Biochemist: The target is a stress-response A/B barrel domain-containing protein from Fonsecaea: MATQRMTFFKVFDPEAHNDDLIEKYNILRETNKKDGKPYIRSIIAKPTIANRLDNGYNFVAITTFDSLEDLEFYDKECPAHKKLKEFSNQVTERPPQSVWIYL

The starting antibody Fv, numbered sequentially along each chain, is: VH: QVQLQESGGGLVNLGGSMTLSCVASGFEFDDYMMSWVRQTPEKTLELVAAINAYGSWKYYPDTLKGRVTISRDNAKKTLYLQMSSLNFEDTALYYCARLDNADFEIDYWGQGTTVTVSS VL: DIELTQSPPSLPVSLGDQVSISCRSSQSLLDDSRDDDLHWYLQKPGQSPKLVIYKASNRASGVPDRFSGSGSGTDFTLKISRVAAEDLGLYFCSQSLQNPITFGSGTKLEIK

Structure prediction before any mutation:
Amino acid sequence: MATQRMTFFKVFDPEAHNDDLIEKYNILRETNKKDGKPYIRSIIAKPTIANRLDNGYNFVAITTFDSLEDLEFYDKECPAHKKLKEFSNQVTERPPQSVWIYL
Amino acid sequence: QVQLQESGGGLVNLGGSMTLSCVASGFEFDDYMMSWVRQTPEKTLELVAAINAYGSWKYYPDTLKGRVTISRDNAKKTLYLQMSSLNFEDTALYYCARLDNADFEIDYWGQGTTVTVSS
Amino acid sequence: DIELTQSPPSLPVSLGDQVSISCRSSQSLLDDSRDDDLHWYLQKPGQSPKLVIYKASNRASGVPDRFSGSGSGTDFTLKISRVAAEDLGLYFCSQSLQNPITFGSGTKLEIK
């Protein structure tokens, strides 16, 4: 059953960092592998539209997988995701908010 | 070989100010988060400040906010700590420390520079 | 702030002993990647601290395999299976889950 992981970030100084964070998600799109094969169905990574209910969250990443197992691999083991987190941890307030759903 | 060399410590009067410096070598300084950690005479370790690689995010404990400032000059590979309104509790050995970007553990410490606050 | 309680504060040993040092956190240290953000440092006499174990159980580079870390959530242990002279000094646990980074009060490993 397909799954989706939505991660909300508070990006520091978004004018300075948003484009770089988007580029890291482009690299993730190109380099993700599980058992030697790409496994992430789709990635959306975008600044959000500011509003009074956003609680300071200003960037969202939405990743879609074919199974919960693939989502759990992304969450815990994926080397490409770990590399992205080395950057995102420096430019966002920790921890992000993360929610998972079945599609 | 990662090297972190602190300087600028010494004797300072109560209520005074000082700036500590840390020169880094042996790694890509521009890519790393950095911090200052102090060790009191009782050997207690305390975070003083942290800064990301870009200078866009800085952290100070609530007890130190308003009187410490962390900064960095990536061209000079140098980390700075400015302290003001010094009190006796600021007497400590101050370490420059490198943070791992993934997990924020301190993976390298300098040798430290001693600050002694006297009346 | 997250408080870390270390025990014992002092550990007199003979070379070759197996020893354990405990660290208890005031709240869970499990992060959003399901890793425990608990680390162990050794400060040898006259030296700065050095990383021994990161993320509860991973040995830092150059650390011998007689060091092992275990635990999860709030309770963590550092074990040394055969204490050598170079292992003596002051051990700290530390958490990096949230700011400020905090440290335990230390455990002095010394010859009895």

Where does it sit?

Structural biologist: Its heavy-chain loops meet the target's helical stretch around Q90, plus F12 and H17. Its light-chain loops reach the target's D75, K76, K85 and R94–P96 loop. Every structure and outcome here is computed, with nothing measured in a lab.

Biochemist: Take heavy-chain M33I and Y54F with light-chain S33E and Q98T. On the target, M33 contacts Q90, Y54 contacts H17, F87, Q90 and V91, S33 hydrogen-bonds to K85, and Q98 touches nothing consistently. Does binding go down?

Structural biologist: No, predicted binding rises greatly, and this variant becomes the parent sequence. I33 and F54 keep Q90, F54 also keeps F87, and T98 grazes R94 and P95. E33 forms a salt bridge with K85, despite lying near acidic D75. Heavy-chain D103 also pairs with K85, and light-chain D32 with R5. Charge pairing probably helps, though no edit is isolated.

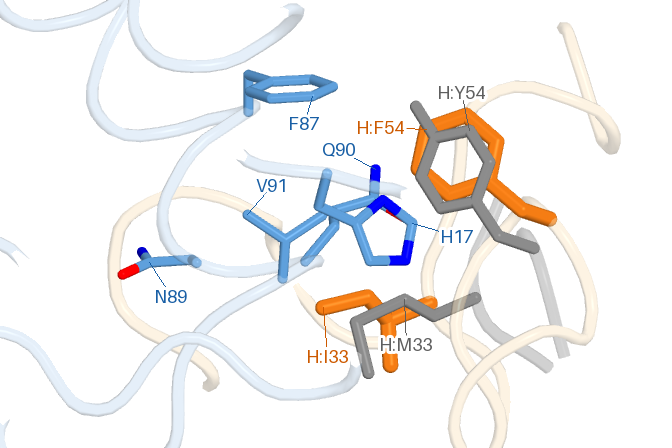
Heavy-chain Y54F and M33I near target F87 and Q90, with old side chains gray, new ones orange and target residues blue. Here and below, any dashes link polar atoms that lie close in one sampled model; the discussion ignores those that don't recur across predictions.

Biochemist: Heavy-chain S56T and light-chain D32H alter a hydrogen bond to target H17 and that R5 salt bridge. Up, down or flat?

Structural biologist: Down, in the prediction. T56 keeps its bond, but H32 loses R5, which light-chain E33 picks up. The bridge from heavy-chain D103 to K85 also goes, so disturbed charge pairing may be responsible.

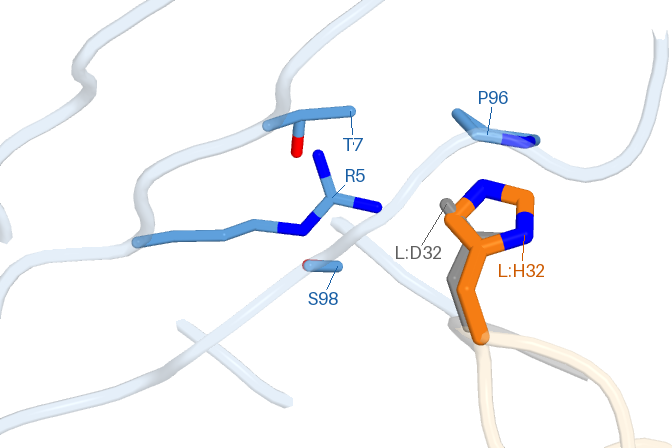
Light-chain D32H near target R5, P96 and S98.

Biochemist: Consider heavy-chain S56R and F104W with light-chain D32T and S96N. The old residues contact target H17, N89, R94, R5, P96 and S98. Is the target held more firmly?

Structural biologist: No, far less firmly, by prediction. No reliable placement emerges, so I cannot single out a cause.

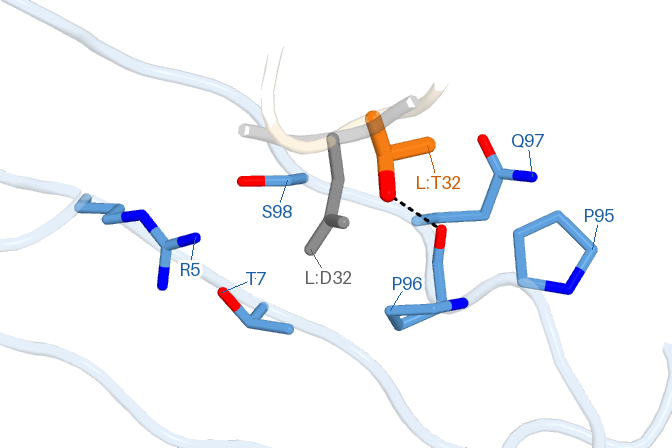
Light-chain D32T near target R5, P96 and S98.

Biochemist: Heavy-chain S56 bonds to target H17, while light-chain T98 grazes R94 and P95. How does binding shift with S56P and T98S?

Structural biologist: Predicted binding shifts sharply downward. P56 only brushes F12, S98 skims R94, and light-chain D32 loses its backbone bond to R5. Proline lacks the hydroxyl and may distort the loop.

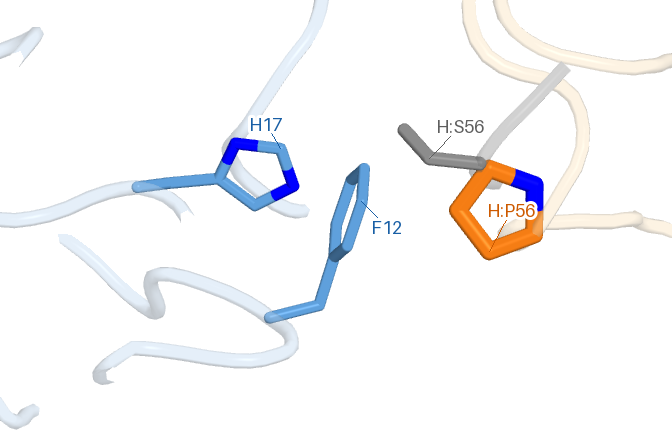
Heavy-chain S56P near target F12 and H17.

Biochemist: Heavy-chain W57 rests against target F12. Would W57H disrupt binding?

Structural biologist: No, it enhances predicted binding and joins the parent sequence. Histidine still rests on F12. Perhaps the smaller ring fits more easily, but the contacts don't show why.

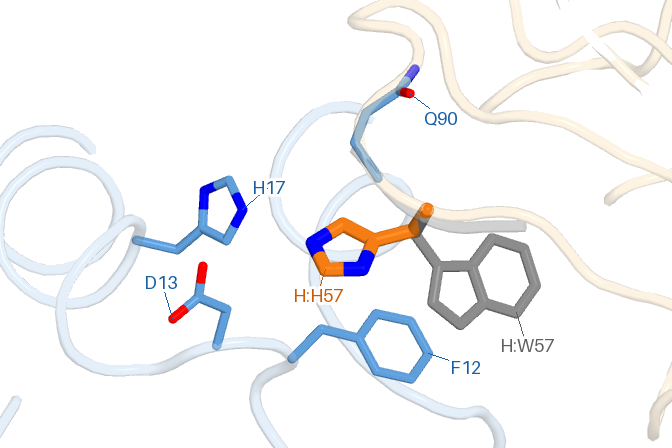
Heavy-chain W57H near target F12 and H17.

Biochemist: Heavy-chain S56 now just grazes target H17, while light-chain R34 contacts W100 and makes a backbone bond to K76. Does binding fall with S56Y and R34G?

Structural biologist: Yes, steeply in the model, leaving no dependable arrangement. Added bulk at heavy-chain 56 or the missing arginine could be responsible.

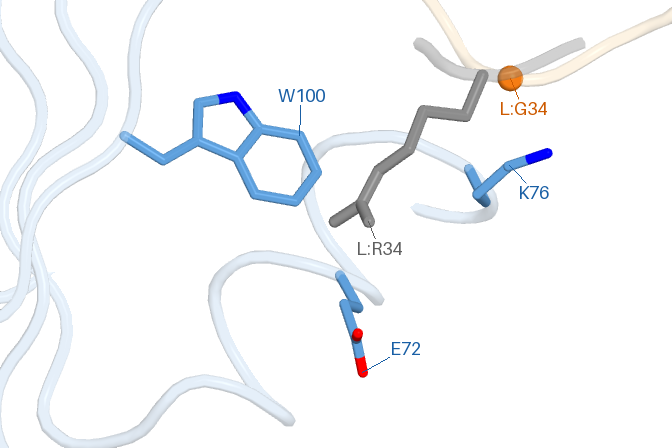
Light-chain R34G near target K76 and W100.

Biochemist: Heavy-chain D31 only brushes target Q90. Is D31E up, down or flat?

Structural biologist: Flat, as computed. The longer acid remains marginal to Q90, which probably explains the indifference.

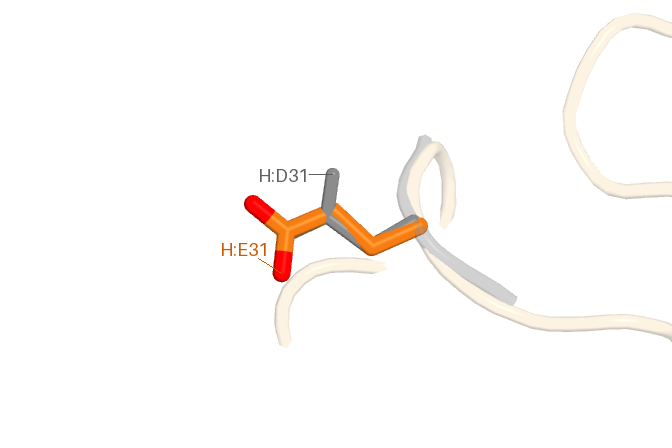
Heavy-chain D31E, with no target residue close enough to draw.

Biochemist: Neither heavy-chain E28 nor E105 touches the target consistently. Do E28T and E105V give a firmer hold?

Structural biologist: Yes, a firmer predicted hold, and both enter the parent sequence. Neither new residue makes steady contact. Elsewhere, bonds form from heavy-chain S56 to target H17, light-chain D32 to S98 and light-chain E33 to H81, while others go, including heavy-chain D103's bridge to K85. Removing two negative charges may act indirectly.

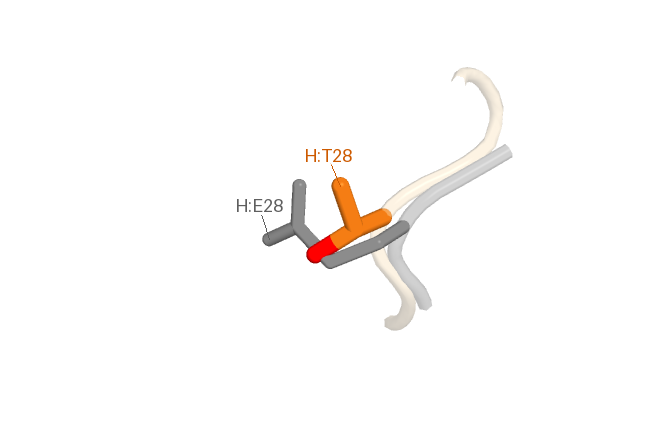
Heavy-chain E28T, with no target residue close enough to draw.

Biochemist: Light-chain D32 now engages target R5, P96 and S98. How does D32H alone shift binding?

Structural biologist: It hardly shifts in the prediction. Histidine lies against P96 and S98, while light-chain E33 takes over the R5 salt bridge, plausibly compensating.

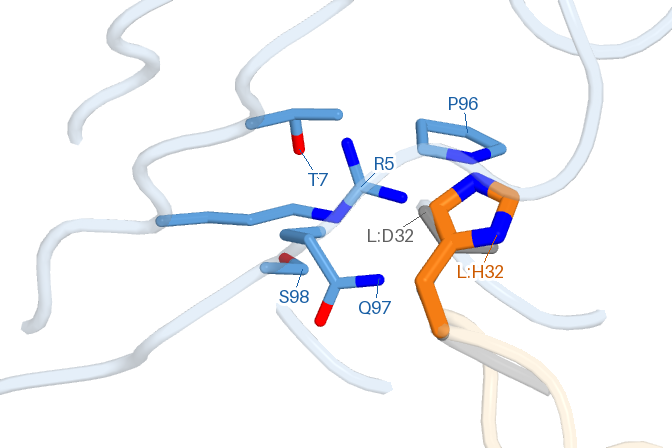
Light-chain D32H near target R5, P96 and S98.

Biochemist: Take light-chain D32S, R34F, D35L and L97I. The first three old residues form salt bridges with target R5, D75 and K76, respectively, and L97 contacts P95. Would this disrupt binding?

Structural biologist: Yes, modelled binding suffers. F34 lies on W100 and L35 on K76, while S32 and I97 only skim the surface. All three bridges vanish, suggesting that nonpolar contact cannot replace charge pairing here.

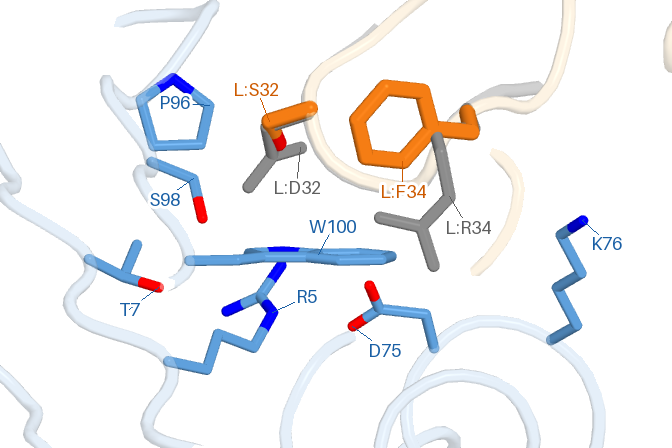
Light-chain D32S and R34F near target R5, D75 and W100.

Biochemist: Heavy-chain S56 bonds to target H17, and heavy-chain N101 contacts E86, N89 and Q90. Does binding drop with S56V and N101D?

Structural biologist: Yes, the predicted drop is large. V56 loses contact, although heavy-chain H57 now bonds to H17. D101 loses N89 and Q90 and puts a negative charge beside E86, so repulsion likely contributes.

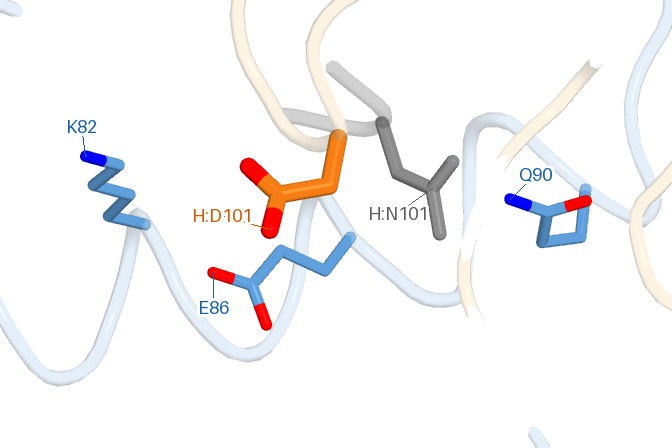
Heavy-chain N101D near target K82, E86 and Q90.

Biochemist: Heavy-chain S56T and light-chain L97Y change the partners of target H17 and P95. Up, down or flat?

Structural biologist: Flat, by prediction. Threonine's hydroxyl keeps the H17 bond and tyrosine covers P95, apparently preserving both roles.

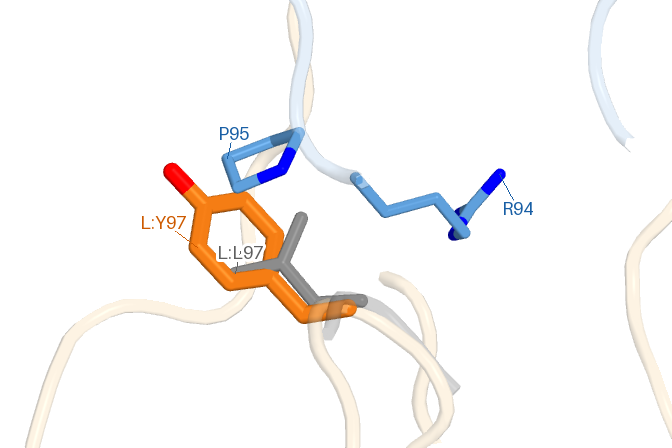
Light-chain L97Y near target R94 and P95.

Biochemist: Light-chain D32 pairs with target R5, and L97 touches P95. Do D32H and L97Y together hold more firmly?

Structural biologist: No, about as firmly in the model. Y97 keeps P95, H32 meets P96 and S98, and light-chain E33 again seems to compensate at R5.

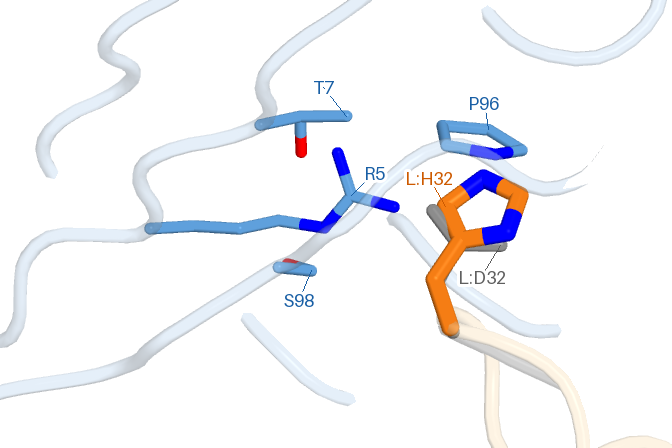
Light-chain D32H near target R5, P96 and S98.

Biochemist: Consider heavy-chain S56G and N101F with light-chain E33R and R34Y. The old residues bond to target H17, N89, K85 and D75, respectively. How does binding shift?

Structural biologist: Far downward, as computed, with no trustworthy placement. Arginine facing K85 could be repelled, but four simultaneous edits obscure the cause.

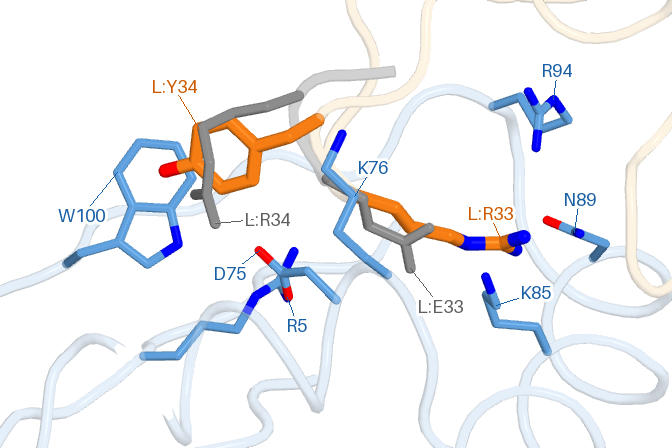
Light-chain R34Y and E33R laid onto the parent sequence's pose, near target D75, K85 and W100.

Biochemist: Heavy-chain F54 lies against target F87 and Q90, and S56 bonds to H17. Would F54G with S56F disrupt binding?

Structural biologist: Yes, predicted binding weakens. F56 reaches H17 and V91 without a hydrogen bond, while G54 loses F87 and scarcely meets Q90. The relocated ring apparently cannot cover those losses.

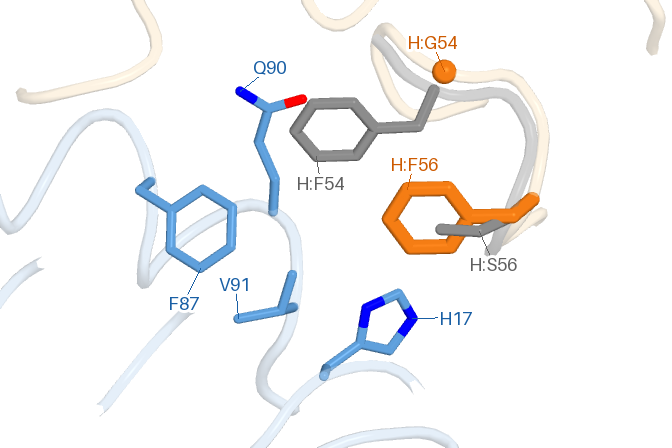
Heavy-chain F54G and S56F near target H17, F87, Q90 and V91.

Biochemist: Light-chain L97 contacts target P95. Does L97Y alone lower binding?

Structural biologist: No, predicted binding stays level. Tyrosine keeps that contact, suggesting either side chain can cover the proline.

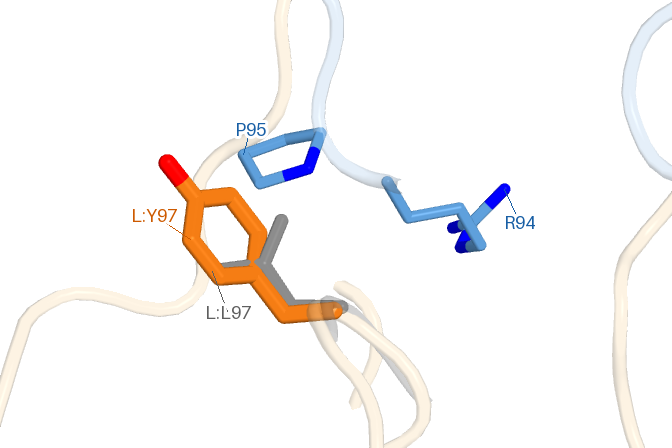
Light-chain L97Y near target R94 and P95.

Biochemist: On this parent sequence, heavy-chain S56 bonds to target H17 and light-chain D32 to R5 and S98. Are S56T and D32H up, down or flat?

Structural biologist: Flat, in the prediction. T56 keeps H17, H32 touches P96 and S98, and light-chain E33 takes R5. The pair's earlier cost may reflect losing heavy-chain D103's bridge to K85, which this parent sequence already lacks.

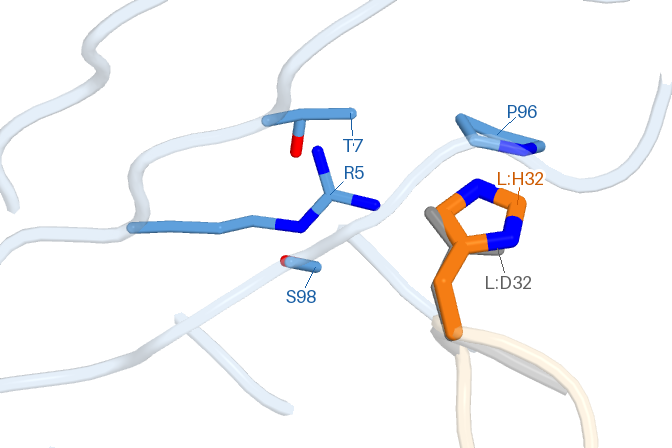
Light-chain D32H near target R5, P96 and S98.

Biochemist: Which design comes out best?

Structural biologist: The one carrying heavy-chain E28T, M33I, Y54F, W57H and E105V with light-chain S33E and Q98T, predicted to bind far better than the start: VH: QVQLQESGGGLVNLGGSMTLSCVASGFTFDDYIMSWVRQTPEKTLELVAAINAFGSHKYYPDTLKGRVTISRDNAKKTLYLQMSSLNFEDTALYYCARLDNADFVIDYWGQGTTVTVSS VL: DIELTQSPPSLPVSLGDQVSISCRSSQSLLDDERDDDLHWYLQKPGQSPKLVIYKASNRASGVPDRFSGSGSGTDFTLKISRVAAEDLGLYFCSQSLTNPITFGSGTKLEIK

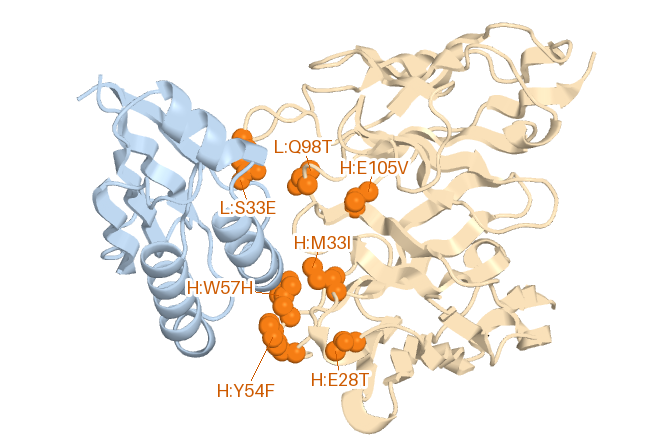
The final complex, with target pale blue, binder pale orange and changed side chains as orange spheres.

Biochemist: What does this target want from a binder?

Structural biologist: The predictions favor heavy-chain I33, N52, F54 and neutral N101 around target Q90, with F104 against N89 and R94. They favor a small hydroxyl at heavy-chain 56 for H17, histidine over tryptophan at 57 for F12, and uncharged residues at 28 and 105, which were only changed together.

On the light-chain side, they favor complementary charges: D32 for target R5, E33 for K85, R34 for D75, D35 for K76 and D37 for R94. Histidine is tolerated at light-chain 32 in the final design, and tyrosine at 97.

They argue against stripping several of those charges, placing an acid beside target E86, or removing the heavy-chain 54 ring or 56 hydroxyl, though each warning comes from variants with multiple edits.